Scientist: The target is an Sm domain-containing protein, from a family best known for binding RNA, and the chain may be only one domain of it. Target sequence: MVSSLVTEPLDLIRLSLDEQVFVKCRGNRELKGTLYAYDPHMNMVLGNVEETYYEEESKSNTQNSEKKLKKRRIEMLFLRGDLIILVKPAVKLGKST
The binder is a nanobody of 126 residues. Starting nanobody: QVQLVESGGGLVQAGGSLRLSCAVSGRTFSILQSGWFRQAPGKEREFVAGIIWSLDFRYVADSAKGRFTISRDNAKNSVYLQMDSLKPEDTALYYCAAEDDYDIVDLSDPREYDYWGQGTQVTVSS

Backbone model:
Amino acid sequence: MVSSLVTEPLDLIRLSLDEQVFVKCRGNRELKGTLYAYDPHMNMVLGNVEETYYEEESKSNTQNSEKKLKKRRIEMLFLRGDLIILVKPAVKLGKST
Amino acid sequence: QVQLVESGGGLVQAGGSLRLSCAVSGRTFSILQSGWFRQAPGKEREFVAGIIWSLDFRYVADSAKGRFTISRDNAKNSVYLQMDSLKPEDTALYYCAAEDDYDIVDLSDPREYDYWGQGTQVTVSS
């Protein structure tokens, strides 16, 4: 084994401080914003956030299952870490998932 | 389950200072964040400053940046708003608010906060 580098997932998040990140969350929610703070539980504060999510419509009598894209801007957002599926730089930094 | 009691409001001359306090009681171990909002007559309630308890992260609205400071005393479960360089346009009823369990929270949206105090009046005269 010749590789020894980042020993904890939080080291990768630390490198993203004050940078724009993309965060995919449970519930079909996606966030793009600047990472201002985080903790060991991956709770985060994001600034200048664009939140995107797909809202499913009721199917009772409409006969349609359409997903509507919703976007909103949030100046300062708190995000619980246990909702995070993945985090990556919004601009390409050589990482992607 | 959480109660908030504001104090420290009053009448002050422009350029003066006030310190607002918010005593938080009840199930305080679950509080995620606290904030200050204000409402002037004929206007909608607006965000002033907020603090996330676990991160000690503080955010002040642009209208108050550089003049107002939010802080928390962990031992007293109290949140403070230090207001300096007050202007007549700062005249409003100031509310303390708190939220105890939310997954994704817009810090500046009053609809995100479940607990509210009764408000304390701040009046800034010319």
């Amino acid at each position: 084994m010749v590789s020894s580098l980042v020993t904890e997932p939080l080291d990768l998040i630390r490198l993203s401080l004050d940078e724009q990140v993309f965060v995919k969350c449970r519930g079909n929610r996606e966030l793009k914003g600047t990472l201002y703070a985080y903790d060991p539980h991956m709770n985060m504060v994001l600034g200048n956030v664009e939140e995107t999510y797909y809202e499913e419509e009721s199917k009772s009598n409409t006969q349609n299952s359409e997903k509507k894209l919703k976007k909103r801007r949030i100046e300062m957002l708190f995000l619980r870490g246990d909702l995070i599926i993945l985090v990556k730089p919004a601009v390409k930094l050589g990482k992607s998932t | 389950q959480v109660q908030l009691v504001e104090s420290g409001g009053g009448l002050v001359q422009a350029g003066g200072s006030l310190r607002l306090s918010c005593a938080v009681s009840g199930r305080t171990f679950s509080i995620l964040q606290s904030g200050w909002f204000r409402q002037a007559p004929g206007k909608e309630r607006e965000f002033v400053a907020g603090i996330i308890w676990s991160l000690d992260f503080r955010y002040v609205a642009d209208s108050a940046k550089g003049r107002f400071t939010i802080s928390r005393d962990n031992a007293k479960n109290s949140v403070y708003l230090q207001m300096d360089s007050l202007k007549p346009e700062d005249t409003a009823l100031y509310y303390c608010a708190a939220e105890d369990d939310y997954d994704i929270v817009d810090l500046s949206d009053p609809r995100e906060y479940d607990y509210w105090g009764q408000g304390t009046q701040v009046t800034v005269s010319s």
What does the site look like?

Colleague: Numbering runs straight along each chain, not by an antibody scheme. The target offers a mostly greasy strand, I74 to L79, with F78 prominent. Y36, A37, Y38 and V45 add more nonpolar and aromatic surface nearby. Charge sits at the edges: E75, R80 and R29. In the starting design, CDR2 residues L55 and F57 and CDR3 residues I104, V105 and L107 cover the greasy part, while D101 and D103 pair with R80. Both the structures and the binding effects here are calculated, not measured, and only experiments could confirm them.

Scientist: The first design carries two mutations, L55H in CDR2 and D106A in CDR3. How does it fare?

Colleague: Predicted binding is greatly reduced, so the starting design stays the reference. There, L55 rests against the target's Y38, D39 and F78, and D106 lies against I74. With both changed, the model finds no settled pose. Histidine is more polar than leucine, which may suit this greasy patch less, but the pair can't be separated.

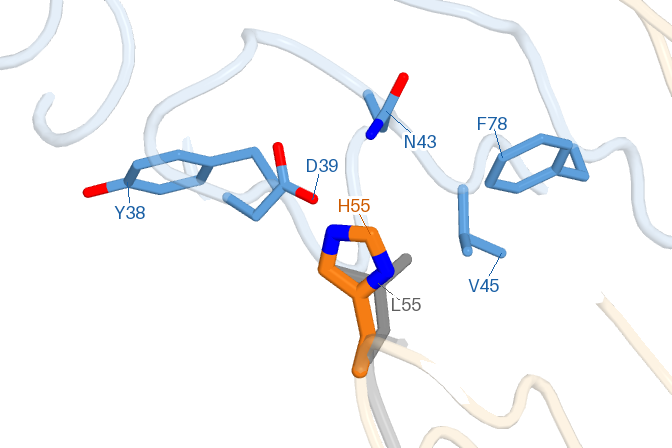
L55H laid onto the starting design's pose: old side chain gray, new one orange, target residues Y38, D39, N43, V45 and F78 blue. These views use one predicted model apiece and draw its polar contacts as dashes; some don't hold up in repeat predictions, and the text doesn't count them.

Scientist: Next is a single CDR2 mutation, F57I.

Colleague: It is predicted to be severely damaging, and the reference stands. F57 fills a pocket lined by the target's Y36, A37, V45 and M76. I57 is still greasy, yet the pose is lost. Isoleucine is smaller and has no aromatic ring, so it probably fills that space poorly.

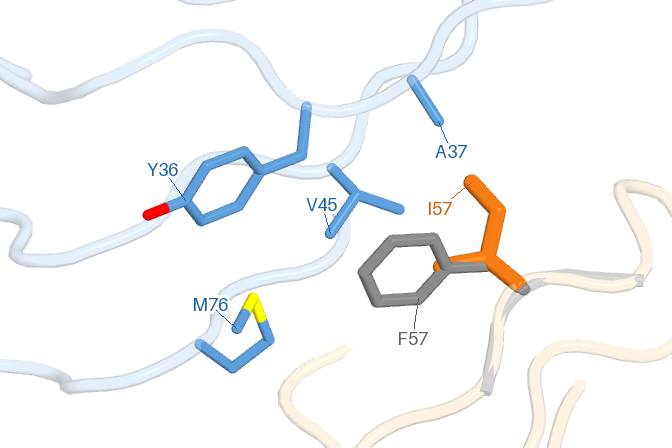
F57I laid onto the starting design's pose, with target residues Y36, A37, V45 and M76.

Scientist: Now two mutations in CDR3, Y102F and V105T.

Colleague: This design comes out ahead in the prediction and becomes the reference. Y102 only grazes F78 and R80; F102 sits firmly against F78, and its backbone gains an H-bond to R80. T105 gives up V105's side-chain contact with F78 but keeps the backbone-to-backbone H-bond there. L55 also loses its touch on F78. The less polar F102 may suit F78 better, though the two mutations aren't tested apart.

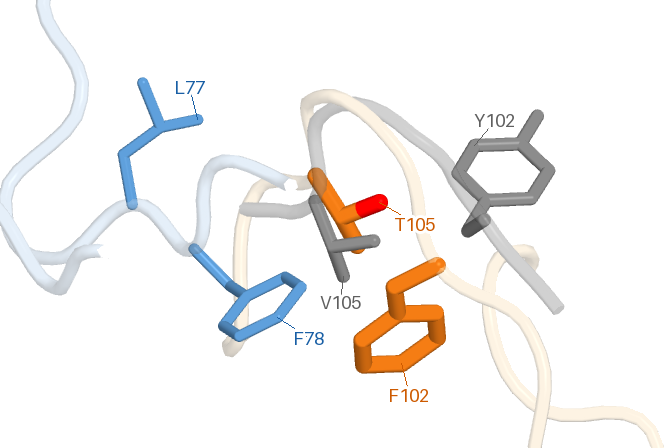
Y102F and V105T, with target residues L77 and F78.

Scientist: On that new reference, what does Y59V in CDR2 do?

Colleague: Predicted affinity falls sharply, so Y59 stays. It makes an H-bond to the target's E75 and lies against M76. V59 can't form a side-chain H-bond and is smaller, a likely reason the model no longer finds a reliable pose.

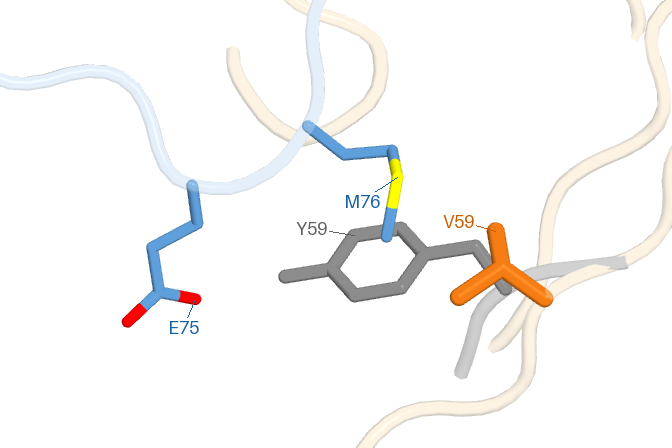
Y59V, with target residues E75 and M76.

Scientist: The next design has three mutations: L32V in CDR1, Y59G in CDR2 and D106L in CDR3.

Colleague: The modelled interaction becomes far weaker, and the reference is unchanged. L32 touches F78, Y59 holds E75 and M76, and D106 lies against I74; none of these contacts can be traced in the new design. Glycine leaves Y59's place without a side chain, which could account for much of the loss, given how Y59V fares. The shares of L32V and D106L remain unknown.

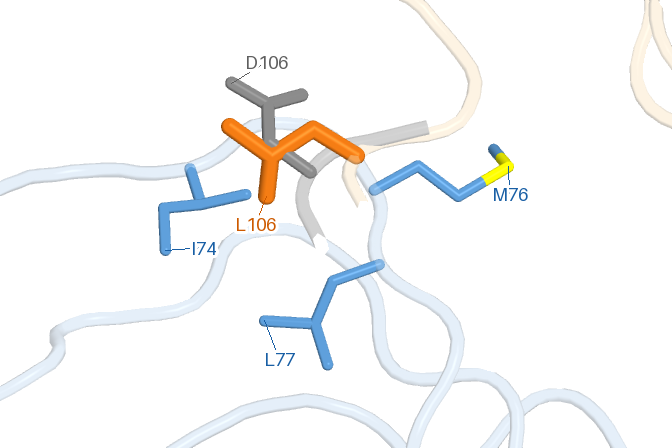
D106L, with target residues I74, M76 and L77.

Scientist: Then a single CDR3 mutation, T105A.

Colleague: Predicted binding is improved, and A105 joins the reference. The listed contact is the same before and after: a backbone-to-backbone H-bond with the target's F78. The contacts alone don't explain the gain. One possible reason is that alanine sheds a polar hydroxyl beside a greasy surface.

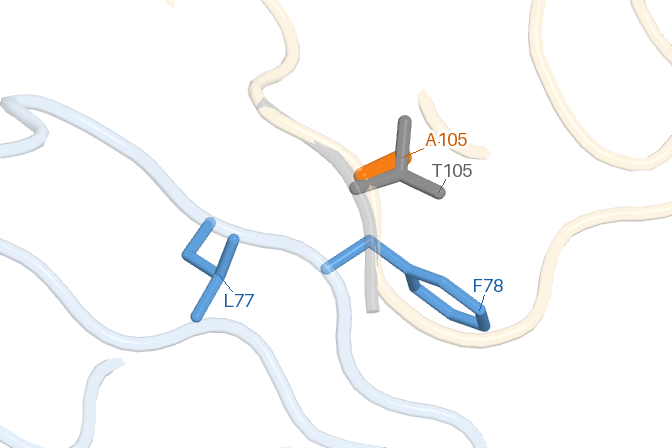
T105A, with target residues L77 and F78.

Scientist: What about L55A in CDR2 together with L107F in CDR3?

Colleague: The pair falls far behind in the prediction, and the reference holds. L55 covers Y38 and D39, while L107 sits against M76 and F78 and shares a backbone-to-backbone H-bond with M76. The model can't place the new design with confidence. Alanine is too small to cover what leucine covers, and phenylalanine may be too large for L107's place, but either could be the main fault.

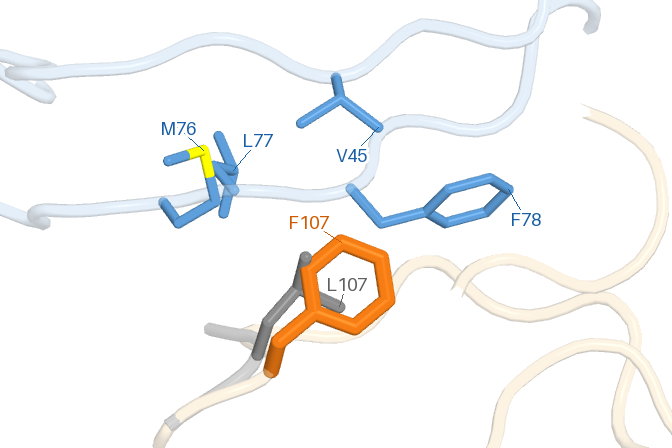
L107F laid onto the earlier design's pose, with target residues V45, M76, L77 and F78.

Scientist: Another triple: L32Y in CDR1, F57L in CDR2 and F102G in CDR3.

Colleague: It is predicted to be strongly damaging, so nothing carries forward. L32 has no steady contact in this reference, but F57 fills its pocket at Y36, A37, V45 and M76, and F102 rests on F78. The changed design has no dependable pose. Leucine lacks F57's ring and glycine has no side chain to cover F78, so both may contribute.

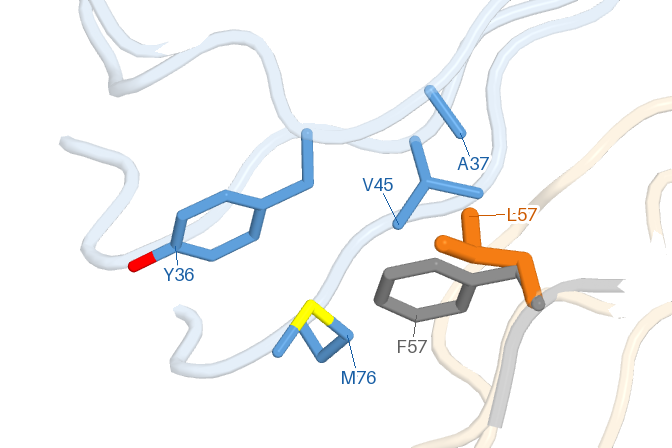
F57L laid onto the earlier design's pose, with target residues Y36, A37, V45 and M76.

Scientist: Now three CDR3 mutations at acidic residues: D100L, D106E and D114G.

Colleague: Predicted affinity falls, though less drastically than in the designs that lose their pose. The reference remains. Positions 100 and 114 make no steady target contact before or after, E106 still lies against I74, and L55 even regains F78. The contacts don't explain the drop, and no single mutation can be blamed.

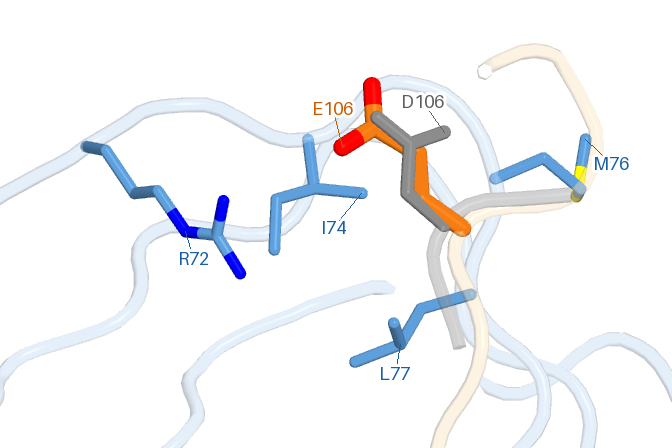
D106E, with target residues R72, I74, M76 and L77.

Scientist: Position 105 again, this time alone: A105W.

Colleague: The modelled interaction gets much weaker, and A105 stays. Oddly, W105 keeps the backbone-to-backbone H-bond with F78 and adds side-chain contact with it. An extra contact isn't always a gain. Tryptophan is far larger than alanine, so its bulk probably costs more than the contact returns.

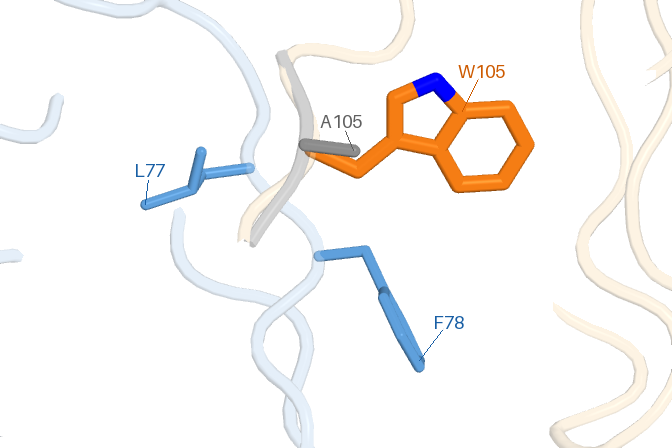
A105W, with target residues L77 and F78.

Scientist: The next design combines I31V in CDR1 with F102P and E112D in CDR3.

Colleague: It comes out ahead in the prediction, and all three mutations enter the reference. V31 now touches F78, where I31 has no steady contact. P102 still covers F78, as F102 does. D112, like E112, stays clear of the target, and D103 loses its contact with L83. The extra greasy contact from V31 may help, but the gain belongs to the set.

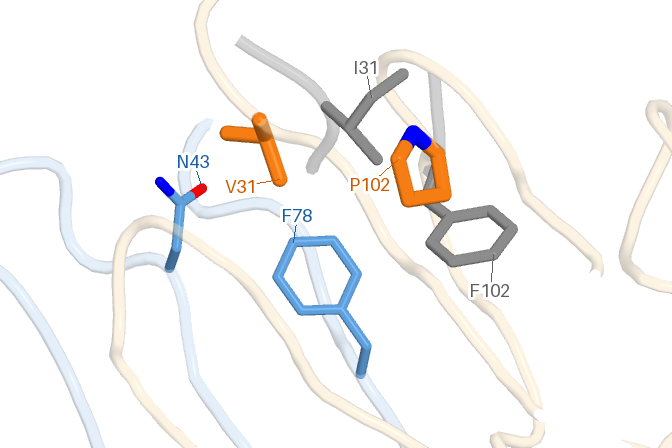
I31V and F102P, with target residues N43 and F78.

Scientist: And S108P, a single mutation in CDR3?

Colleague: Predicted binding is reduced, so S108 is kept. S108 has no steady target contact, whereas P108 gains contact with E75 and M76. Again, more contact doesn't mean a better prediction. Proline is rigid, so it may disturb the loop beside L107.

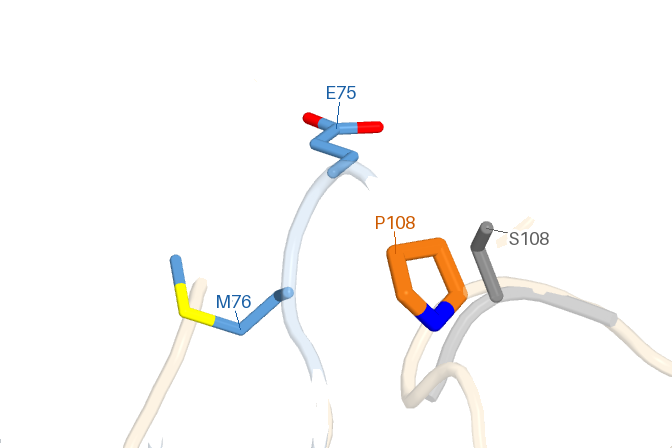
S108P, with target residues E75 and M76.

Scientist: Next, three more in CDR3: D103L, I104E and D106E.

Colleague: This design is predicted to be damaging, and the reference doesn't change. D103 has a salt bridge with R80; L103 loses it, keeping the backbone-to-backbone H-bond and lying against R80 and L83. E104 gains a salt bridge with R29 but gives up I104's contact with L77, keeping only L79. E106 pairs with R72 and stays on I74, and L55 gains M44. Two new salt bridges don't rescue the design, perhaps because E104 puts charge on a greasy patch.

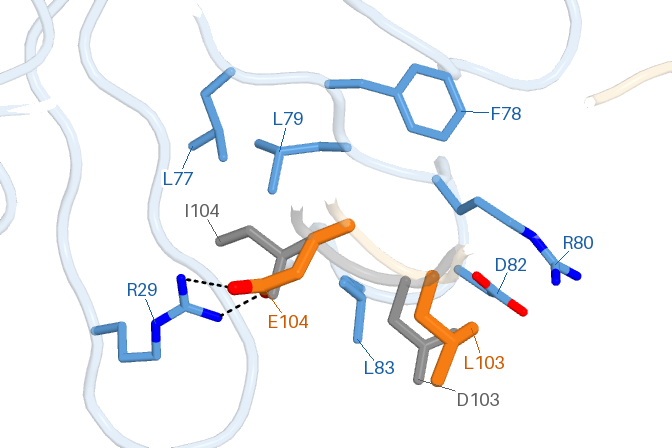
D103L and I104E, with target residues R29, L77, F78, L79, R80, D82 and L83.

Scientist: Back to CDR2 with F57Q on its own.

Colleague: Predicted affinity drops steeply, and F57 remains. Its contacts with Y36, A37, V45 and M76 can't be traced once Q57 is in place, because the pose is no longer reliable. Glutamine is polar and has no ring, a poor match for a mostly greasy pocket.

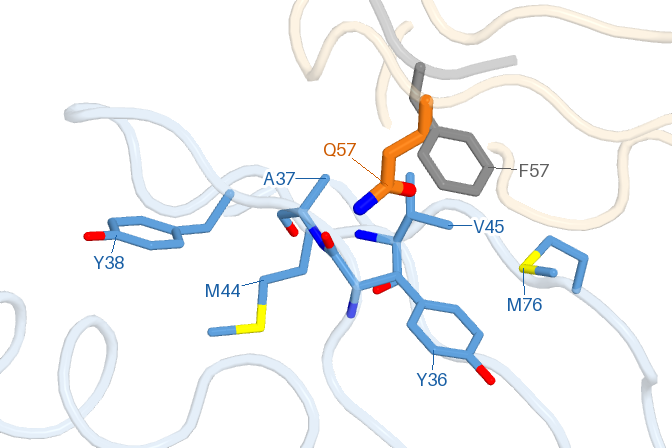
F57Q laid onto the earlier design's pose, with target residues Y36, A37, Y38, M44, V45 and M76.

Scientist: What if F57N and Y59E in CDR2 come with I104V in CDR3?

Colleague: The trio ends up far behind in the prediction, leaving the reference as it is. F57 fills its usual pocket, Y59 holds E75 and M76, and I104 rests on L77 and L79. The model settles on no pose for the replacements. N57 is small and polar, and E59 would bring negative charge towards the target's own E75, so both are plausible causes. I104V can't be judged here.

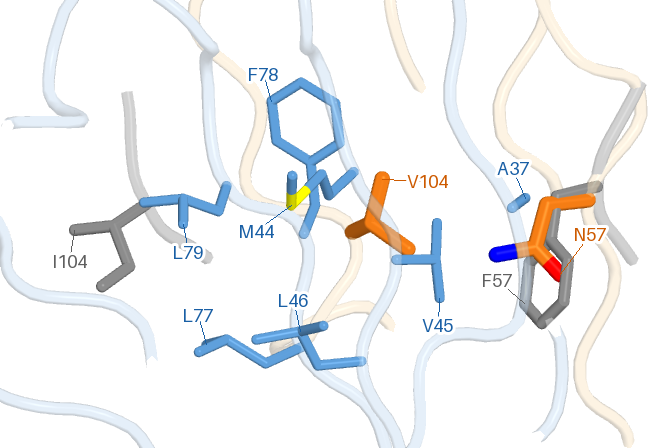
F57N and I104V laid onto the earlier design's pose, with target residues A37, M44, V45, L46, L77, F78 and L79.

Scientist: Y59R reverses that charge, and it comes with I104L. How does this pair do?

Colleague: The prediction puts it behind the reference, which stays. R59 keeps contact with M76 but loses Y59's H-bond and packing at E75; no salt bridge appears, despite the opposite charges. L104 still covers L77 and L79. Losing the E75 contacts is the likeliest cause, though I104L isn't isolated.

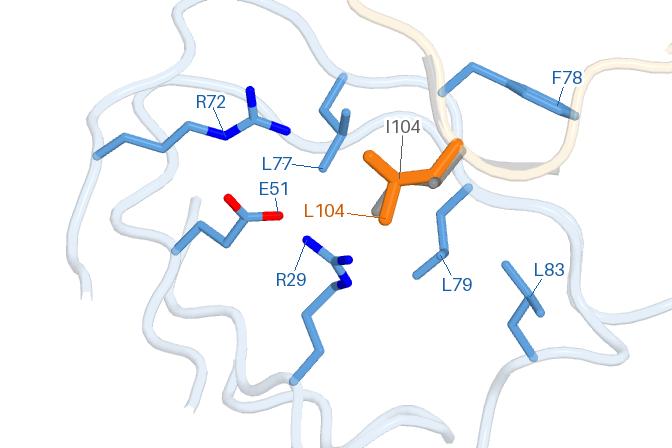
I104L, with target residues R29, E51, R72, L77, F78, L79 and L83.

Scientist: One more pair: I52L in CDR2 and D101V in CDR3.

Colleague: Predicted binding is reduced, so neither is kept. L52 covers F78 just as I52 does, but V101 merely brushes R80, where D101 forms a salt bridge. V31 also loses F78. Valine has no charge to pair with R80, which probably matters, though I52L may share the blame.

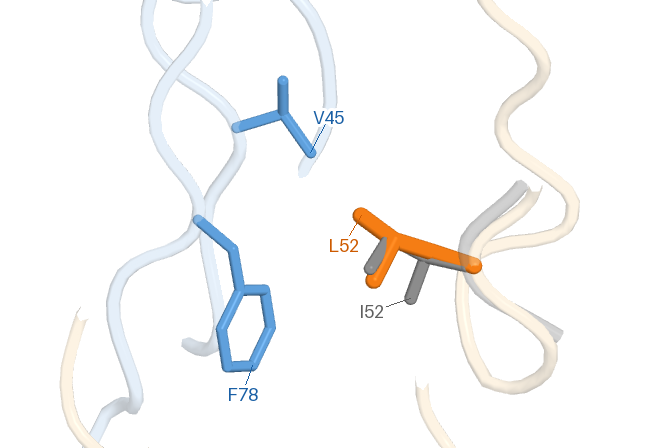
I52L, with target residues V45 and F78.

Scientist: Which design finishes best, then?

Colleague: The one with I31V, Y102P, V105A and E112D relative to the start. Its predicted binding is far better than the starting design's, with moderate confidence in the modelled interface. Final nanobody: QVQLVESGGGLVQAGGSLRLSCAVSGRTFSVLQSGWFRQAPGKEREFVAGIIWSLDFRYVADSAKGRFTISRDNAKNSVYLQMDSLKPEDTALYYCAAEDDPDIADLSDPRDYDYWGQGTQVTVSS

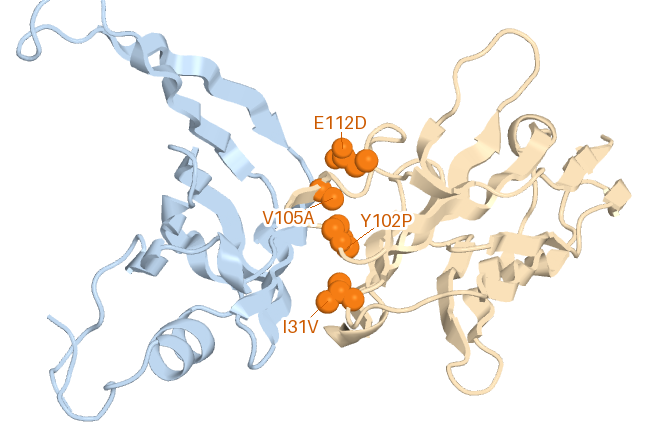
The whole final complex, target pale blue and nanobody pale orange, with the side chains that differ from the start as orange spheres.

Scientist: So what does this target want from a binder?

Colleague: The predictions favor a large aromatic side chain at 57, in the pocket formed by Y36, A37, V45 and M76. F57I and F57Q each fail alone, and leucine and asparagine fail in company. At 59 they favor tyrosine, which reaches both E75 and M76. Valine fails alone; glycine, glutamate and arginine all sit in losing designs.

Scientist: And in CDR3?

Colleague: Keep 105 small: alanine beats threonine, and tryptophan is strongly disfavored, although all three keep the backbone H-bond with F78. Keep serine at 108 rather than proline. Acids at 101 and 103 suit R80, and greasy residues at 104 and 107 suit the L77, L79 and M76 surface, but changes there are only tested in groups. The same doubt covers L55, D106 and the gains that include V31 and P102.

Scientist: What should a designer avoid?

Colleague: Avoid shrinking or polarizing the side chain at 57, giving up the tyrosine at 59, and adding bulk at 105. And don't judge a mutation by its new contacts alone: W105 and P108 both gain some, yet both are predicted to weaken binding.